Side-chain swaps in a minibinder against an ArsR family regulator

The surface covered by the binder is a long, largely hydrophobic stretch of helices and loop, with arginines near both ends. It belongs to a DNA-binding transcriptional regulator of the ArsR family from Pseudomonadota. All structures and binding effects described here were computed, and none was measured in a laboratory.

Target: MSIQLIFEALASPVRRKILAYVAHHEMNAGDIAARFDMSKPSISQHLQLLEHAGLVASEKRGKYVYYRQVSDTLANSLTGFVQDICPIGAPLRRESAENARKAQEKDGGAASDQGSDINTPDQPPPNRG

Starting binder: SGAEKKALKKLRKEIRKNLKHAYGREFLQSYIKEGLQNILADMEANGEDLEPIKQILKNALAQIKKDLKQTKAEIAFLQGELAETEAEIAAA

Backbone model:
């Protein structure tokens, strides 16, 4: 989905009226053209723009293509788009400083004790990770 | 201490990363808010009372305003955390 496509599609008063029309009734391009006193190719172009923006959906029924308004996804789609581009980060972990000190104390203690003490047969090395 | 300073610098890096994303989010949310406001204003200027699209746009605008408020609060929080962390690094 493209935000620019949505705003471009909705910038036209004609396309807003078409969208309102198909909100309650599934209609083909001929039906819509008859109501707007416009040519079928002109209406079809508007419907393509609305469909590319994800504001209408089409379904072939027999030899005709019918259009309907896509219900109730705009807020969710916009929120999803923002999250995909600029995700909310994980909560900060101030405890990371504490964990780093504990890890170094364990490593430093282990190296100091093990390196200087040959008398270790009954003493395991420091085992905390 | 050296270990403490290293851990604080790692936290600072995480805060900066979260701020970068939050600033980007604020920009996108503001762009979307303005776009929706412009469309709704054009509908009002043309006397359009088109449902359900008008209500769908209003609902989307309400949600983006809520999200933007939340992002601005996050930015303020992260800026405070960054300042505190910077001070802790300087004192260590």
């Amino acid at each position: 989905m493209s935000i620019q496509l949505i705003f471009e599609a909705l910038a036209s008063p004609v396309r807003r009226k078409i969208l309102a029309y198909v909100a309650h009734h599934e209609m083909n391009a001929g039906d819509i053209a008859a109501r707007f006193d416009m040519s079928k190719p002109s209406i079809s172009q508007h419907l393509q723009l609305l469909e590319h923006a994800g504001l209408v959906a089409s379904e072939k029924r027999g030899k005709y293509v019918y259009y309907r308004q896509v219900s109730d996804t705009l807020a969710n789609s916009l929120t999803g788009f923002v999250q995909d581009i600029c995700p909310i980060g994980a909560p900060l972990r101030r405890e990371s400083a504490e964990n780093a000190r504990k890890a170094q104390e364990k490593d430093g203690g282990a190296a100091s004790d093990q390196g200087s003490d040959i008398n270790t047969p009954d003493q395991p090395p420091p085992n905390r990770g | 201490s050296g270990a403490e300073k290293k851990a604080l610098k790692k936290l600072r890096k995480e805060i900066r990363k979260n701020l970068k994303h939050a600033y980007g989010r604020e920009f996108l949310q503001s762009y979307i808010k303005e776009g929706l406001q412009n469309i709704l204003a054009d509908m009002e200027a043309n006397g359009e009372d088109l449902e359900p699209i008008k209500q769908i746009l209003k609902n989307a605008l309400a949600q983006i305003k809520k999200d933007l408020k939340q992002t601005k609060a996050e930015i303020a929080f992260l800026q405070g955390e960054l300042a505190e962390t910077e001070a802790e690094i300087a004192a260590a």

The binder began as two helices, 92 residues in all. Its middle portions met target I3, F7, L74 and V82, its connecting loop lay near target R16, and its ends reached target L92 and R94. Each mutant was made from, and compared with, the best design so far, called the template.

1. I32W with I39Q was predicted to be severely damaging. Binder I32 had rested against target I3 and L78, and I39 against F7 and L10. The binder now docked differently, with tryptophan on target F7, F81, I85 and P125, and glutamine hydrogen-bonding to the L10 backbone. Added bulk or polarity may have disturbed this hydrophobic patch.

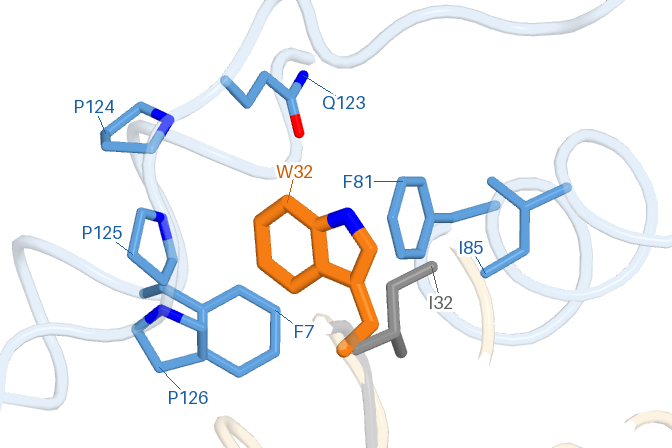
I32W near target F7, F81 and I85, old binder overlaid on the new pose, with the old side chain gray, the new orange and target residues blue. Throughout, dashed lines are the polar contacts of just the one model drawn; only those that persist from model to model count as bonds in the text.

2. E4I, L36F and L57M left predicted binding essentially unchanged. Binder I4 found target A100 and R101, F36 extended its reach from F7 to L74 and L78, and M57 settled against L10. The extra hydrophobic contact brought no net benefit, so the template stayed.

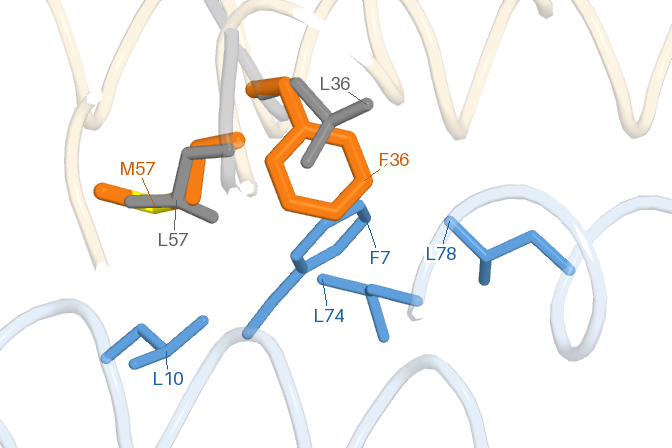
L36F and L57M beside target F7, L10, L74 and L78.

3. E14A, H21F and I53L were predicted to be tolerated, without improving the template. Binder F21 added target C86 to the histidine's contact with P87, and L53 added L10 and R16 to L19. Position 14 remained peripheral, while binder L11 and E81 lost target L92, perhaps offsetting the gains.

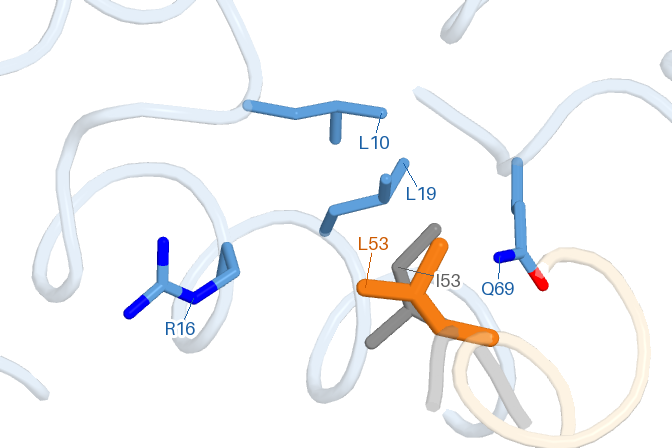
I53L with target L10, R16 and L19.

4. With Q29Y and I39V, predicted binding was stronger, and this mutant became the template. Tyrosine kept the glutamine's contact with target V82, which binder L28 now also met. The shorter valine retained target L10 but gave up F7. An aromatic ring plausibly suits V82 better than an amide does, though neither swap was tested alone.

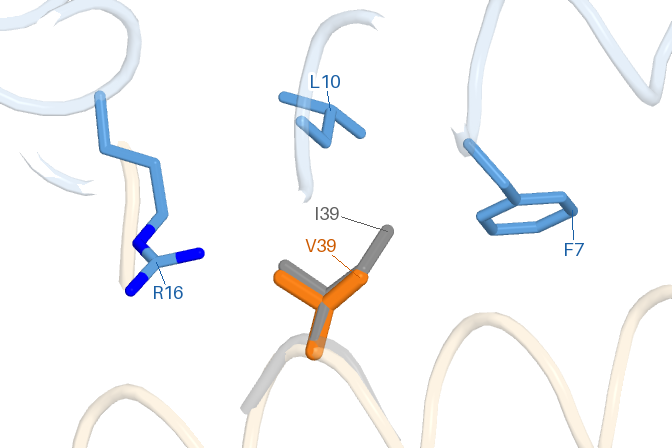
I39V near target F7, L10 and R16.

5. G35E, P52S and D67N made a better predicted binder, and all three were carried forward. Glycine had scarcely reached target F7, whereas glutamate lay against it, presumably through its nonpolar stem. Serine gave up the proline's contacts with target A23 and H24, and asparagine preserved the hydrogen bond to T79. Replacing glycine may also have steadied the first helix, but the credit belongs to the set.

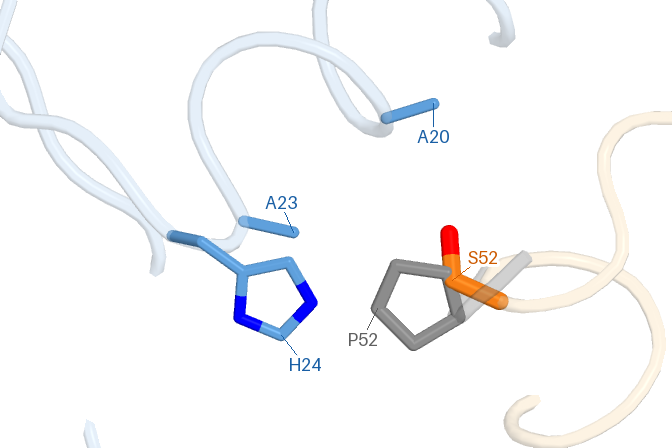
P52S alongside target A20, A23 and H24.

6. The predicted effect of Y31K with E81L was strongly negative. Lysine lost the tyrosine's contact with target I3. Leucine met target S96, giving up the glutamate's contact with L92 and salt bridge to R94, and the binder moved on the surface. Losing either the ring or the charge pair could explain this.

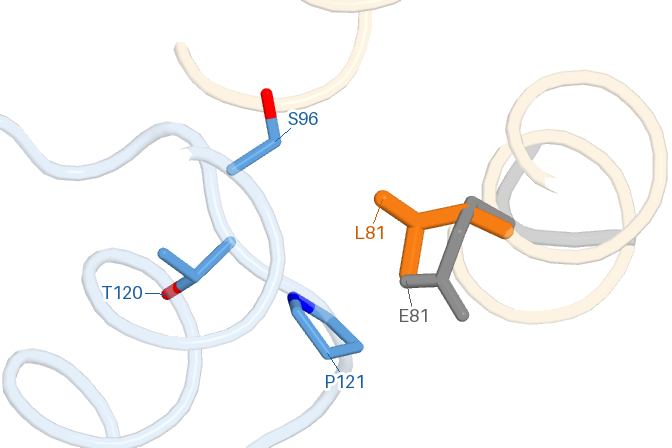
E81L near target S96, with the old binder overlaid on the new pose.

7. K13A, L50E and E84K had a neutral predicted effect and were not kept. Binder position 13 stayed clear of the target. E50 retained target K17 and A20 but lost R16, and K84 brought a positive charge up against target R94. Together these changes carried no evident net cost.

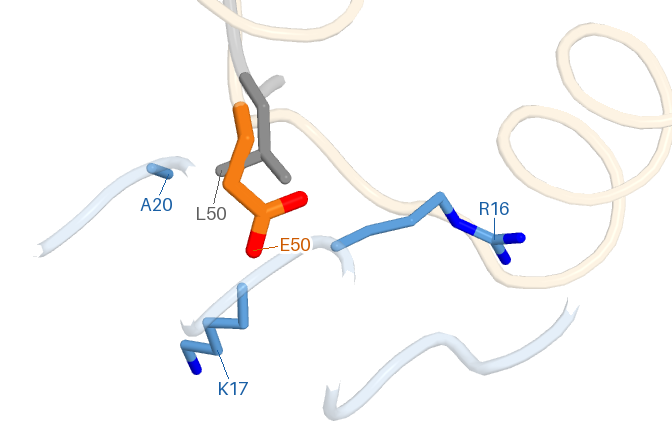
L50E with target R16, K17 and A20.

8. Predicted binding was much weaker with I53V and I56A. Valine still touched target L19 and A20, adding R16, and alanine still touched L74. However, the binder slid, and its R25 lost a hydrogen bond to the target P87 backbone. The smaller side chains may have seated the second helix differently.

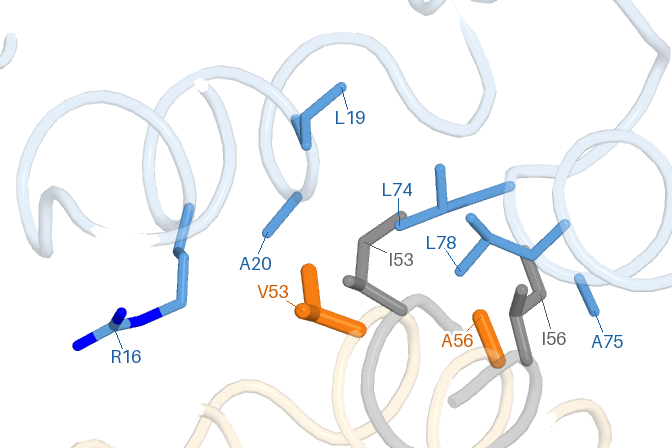
I53V and I56A near target L19, A20 and L74, with the old binder overlaid on the new pose.

9. L8E, A60V and E84A gave a poorer predicted binder. Glutamate lost the leucine's contact with target A97, valine traded L74 and A75 for L78, and position 84 still only grazed R94. Binder L11 and I15 came away from target L92. A branched side chain at 60 may have nudged the helix out of place.

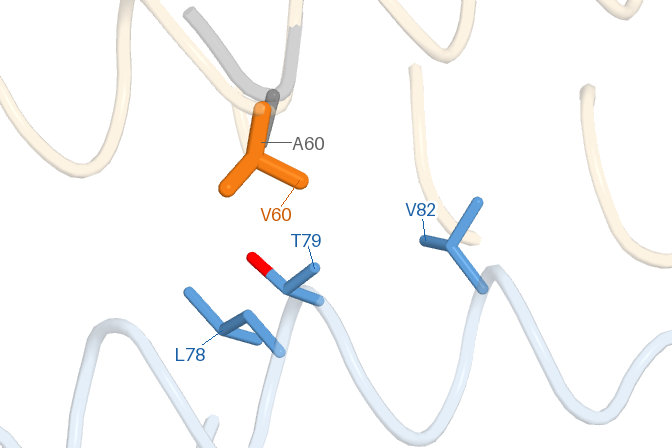
A60V near target L78, T79 and V82, with the old binder overlaid on the new pose.

10. L11T, H21Y and E74Q were predicted to be tolerated, leaving the template in place. Tyrosine covered target C86 and P87 as histidine had, and binder position 74 remained outside the interface. Threonine lost the leucine's contacts with target L92 and R94, which suggests that these were dispensable here.

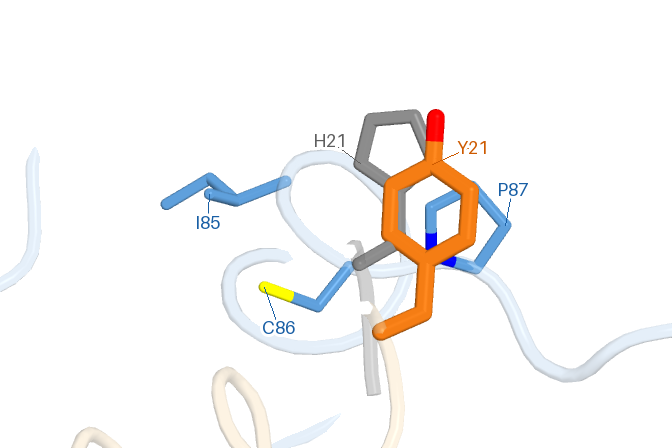
H21Y beside target I85, C86 and P87.

11. For E4M with I53M, the predicted effect was negative. Binder position 4 lost target R101, while M53 kept L19 and exchanged A20 for R16. The binder repositioned, and the start of its first helix left target A97 and L92. Since mutant 2 tolerated isoleucine at 4, the flexible methionine at 53 seems the likelier cause.

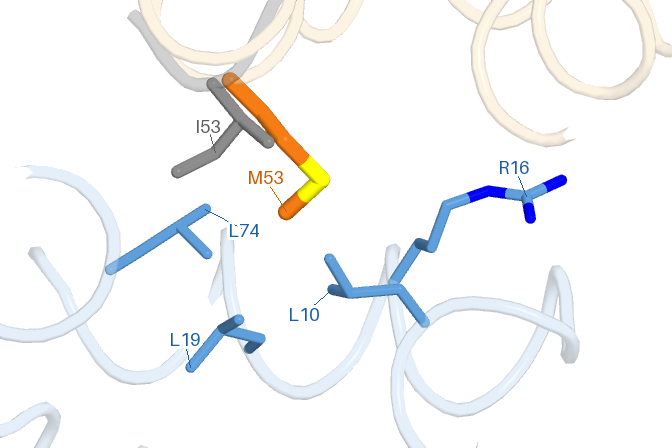
I53M near target L10, R16 and L19, with the old binder overlaid on the new pose.

12. Y23F with L50E made little difference to predicted binding, and the template was retained. Neither ring at binder position 23 engaged the target consistently. As in mutant 7, E50 kept target K17 and A20 without R16. This loop position apparently accepts an acid, perhaps because its target neighbors are basic.

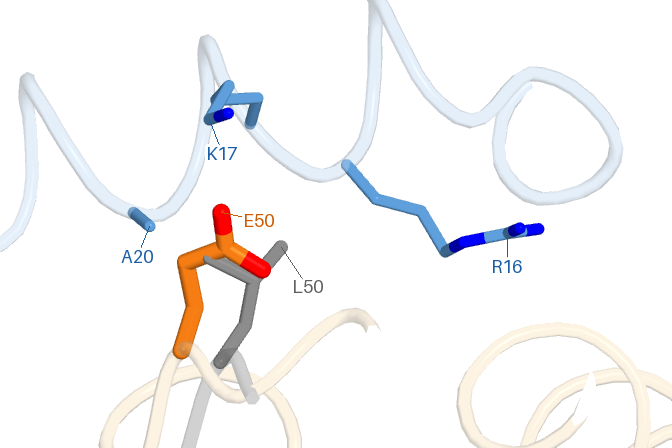
L50E next to target R16, K17 and A20.

13. Y31R and I32V produced a far poorer predicted binder. Arginine, like lysine earlier, failed to hold target I3. Valine kept the isoleucine's partners, target I3, F7 and L78, but binder R25 lost its hydrogen bond to the P87 backbone. The repeated result hints that the ring at 31 matters, although valine may also fill its site less well.

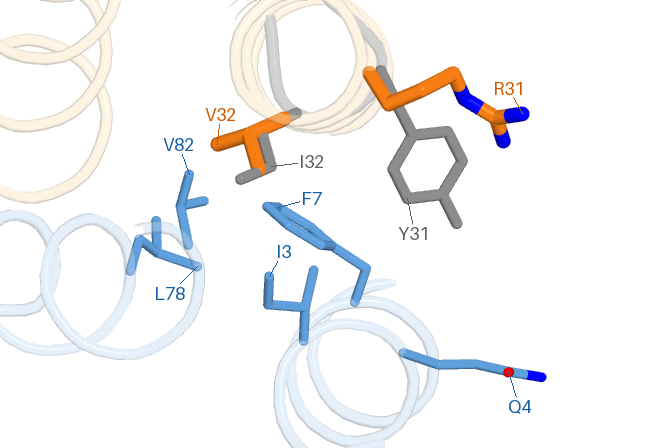
Y31R and I32V with target I3, F7 and L78.

14. I32Q, L78F and E84R were predicted to be highly damaging. Glutamine kept only target F7, losing I3 and L78. Binder F78 loosened its hold on target L92, and R84 approached the like-charged R94. The binder shifted, with its H21 leaving target C86 and P87. A polar amide probably suits the hydrophobic site poorly, while mutant 7 argues against blaming the charge at 84 alone.

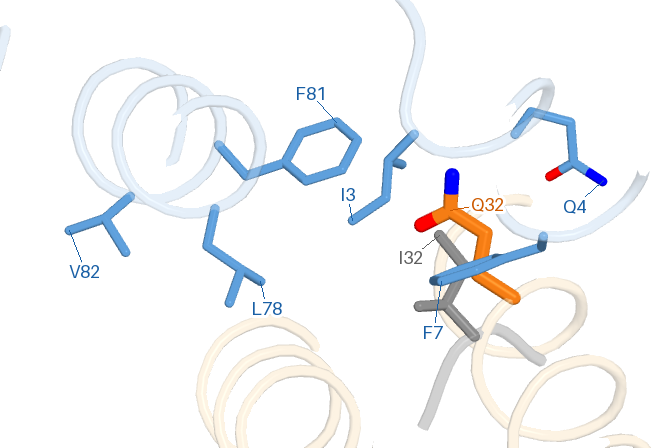
I32Q among target I3, F7, L78 and V82.

15. With L11K and E35D, predicted binding was far weaker. Lysine lost target L92 and R94, aspartate still touched F7, and the binder adopted another orientation. Threonine had lost the same contacts harmlessly, so repulsion from the nearby target arginines, or aspartate's shorter stem and poorer helix preference, seems a better explanation.

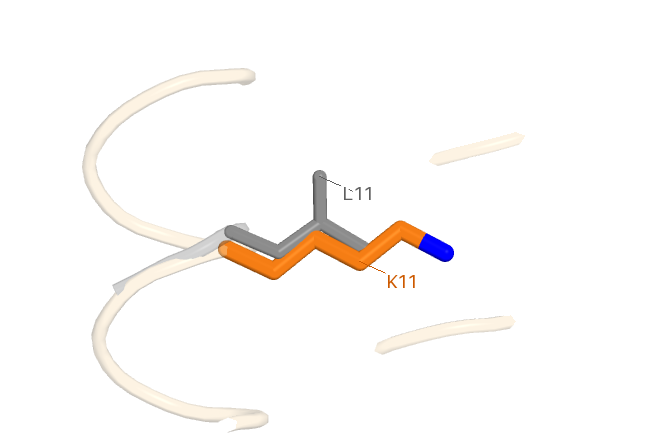
L11K, with the old binder overlaid on the new pose and no target residue close enough to draw.

16. I56L with E84W had a strongly negative predicted effect. Leucine kept target L74, while tryptophan lay against R101 instead of brushing R94. Elsewhere, binder A7, L11 and H21 lost target A97, R94 and C86, respectively. The local contacts do not readily explain so large a drop.

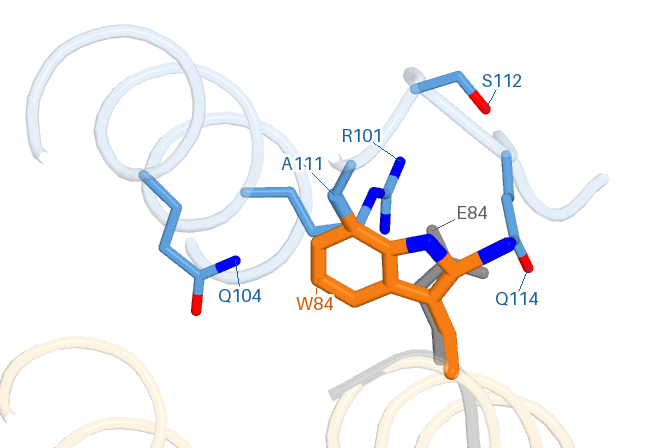
E84W near target R101 and Q104.

17. E4R and E14K left predicted binding about level with the template. Arginine lost target R101 and only skimmed A97, while lysine lay against L92 as glutamate had. Both binder positions seem exposed enough to accept a reversed charge.

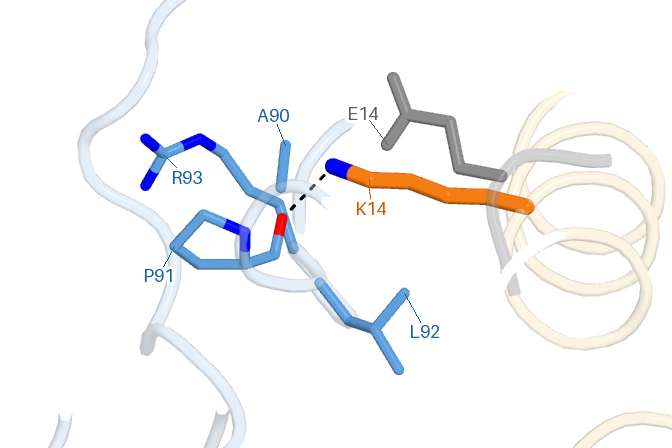
E14K beside target A90, P91, L92 and R93.

The best design overall was mutant 5, carrying Q29Y, G35E, I39V, P52S and D67N. It was a far better predicted binder than the start, with a confidently modelled interface.

Final binder: SGAEKKALKKLRKEIRKNLKHAYGREFLYSYIKEELQNVLADMEANGEDLESIKQILKNALAQIKKNLKQTKAEIAFLQGELAETEAEIAAA

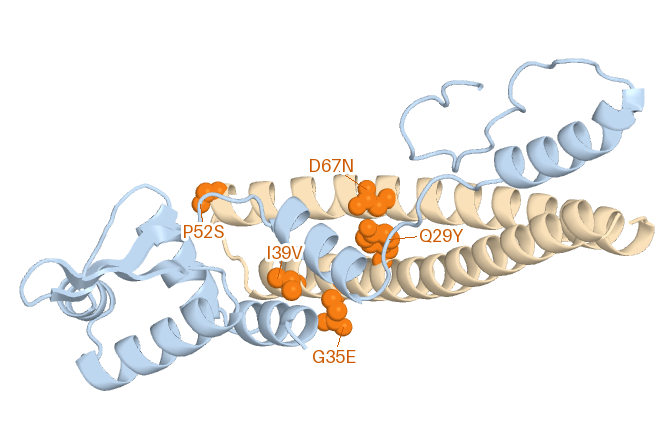
The final complex, with the target pale blue, the binder pale orange and side chains that differ from the start as orange spheres.

The predictions favor a closely fitted hydrophobic center, though every swap was judged in combination. On the binder, that means Y31 against target I3, I32 against I3, F7 and L78, the stem of E35 against F7, V39 against L10, and Y29 against V82. The second helix favors isoleucine or leucine at 53 by target L19, with I56 and a small A60 by L74.

The modelled polar anchors are binder D42 and E48 with target R16, R25 with the C86 and P87 backbone, N67 with T79, and E81 and E88 with R94. Most were never varied, so their value is inferred. Binder positions 14, 21 and 50 appear more permissive.

The predictions discourage basic residues at binder 31, lysine at 11 paired with aspartate at 35, removing the acid at 81, and reshaping 32, 56 or 60. For this target, they favor preserving the central fit over simply adding hydrophobic bulk.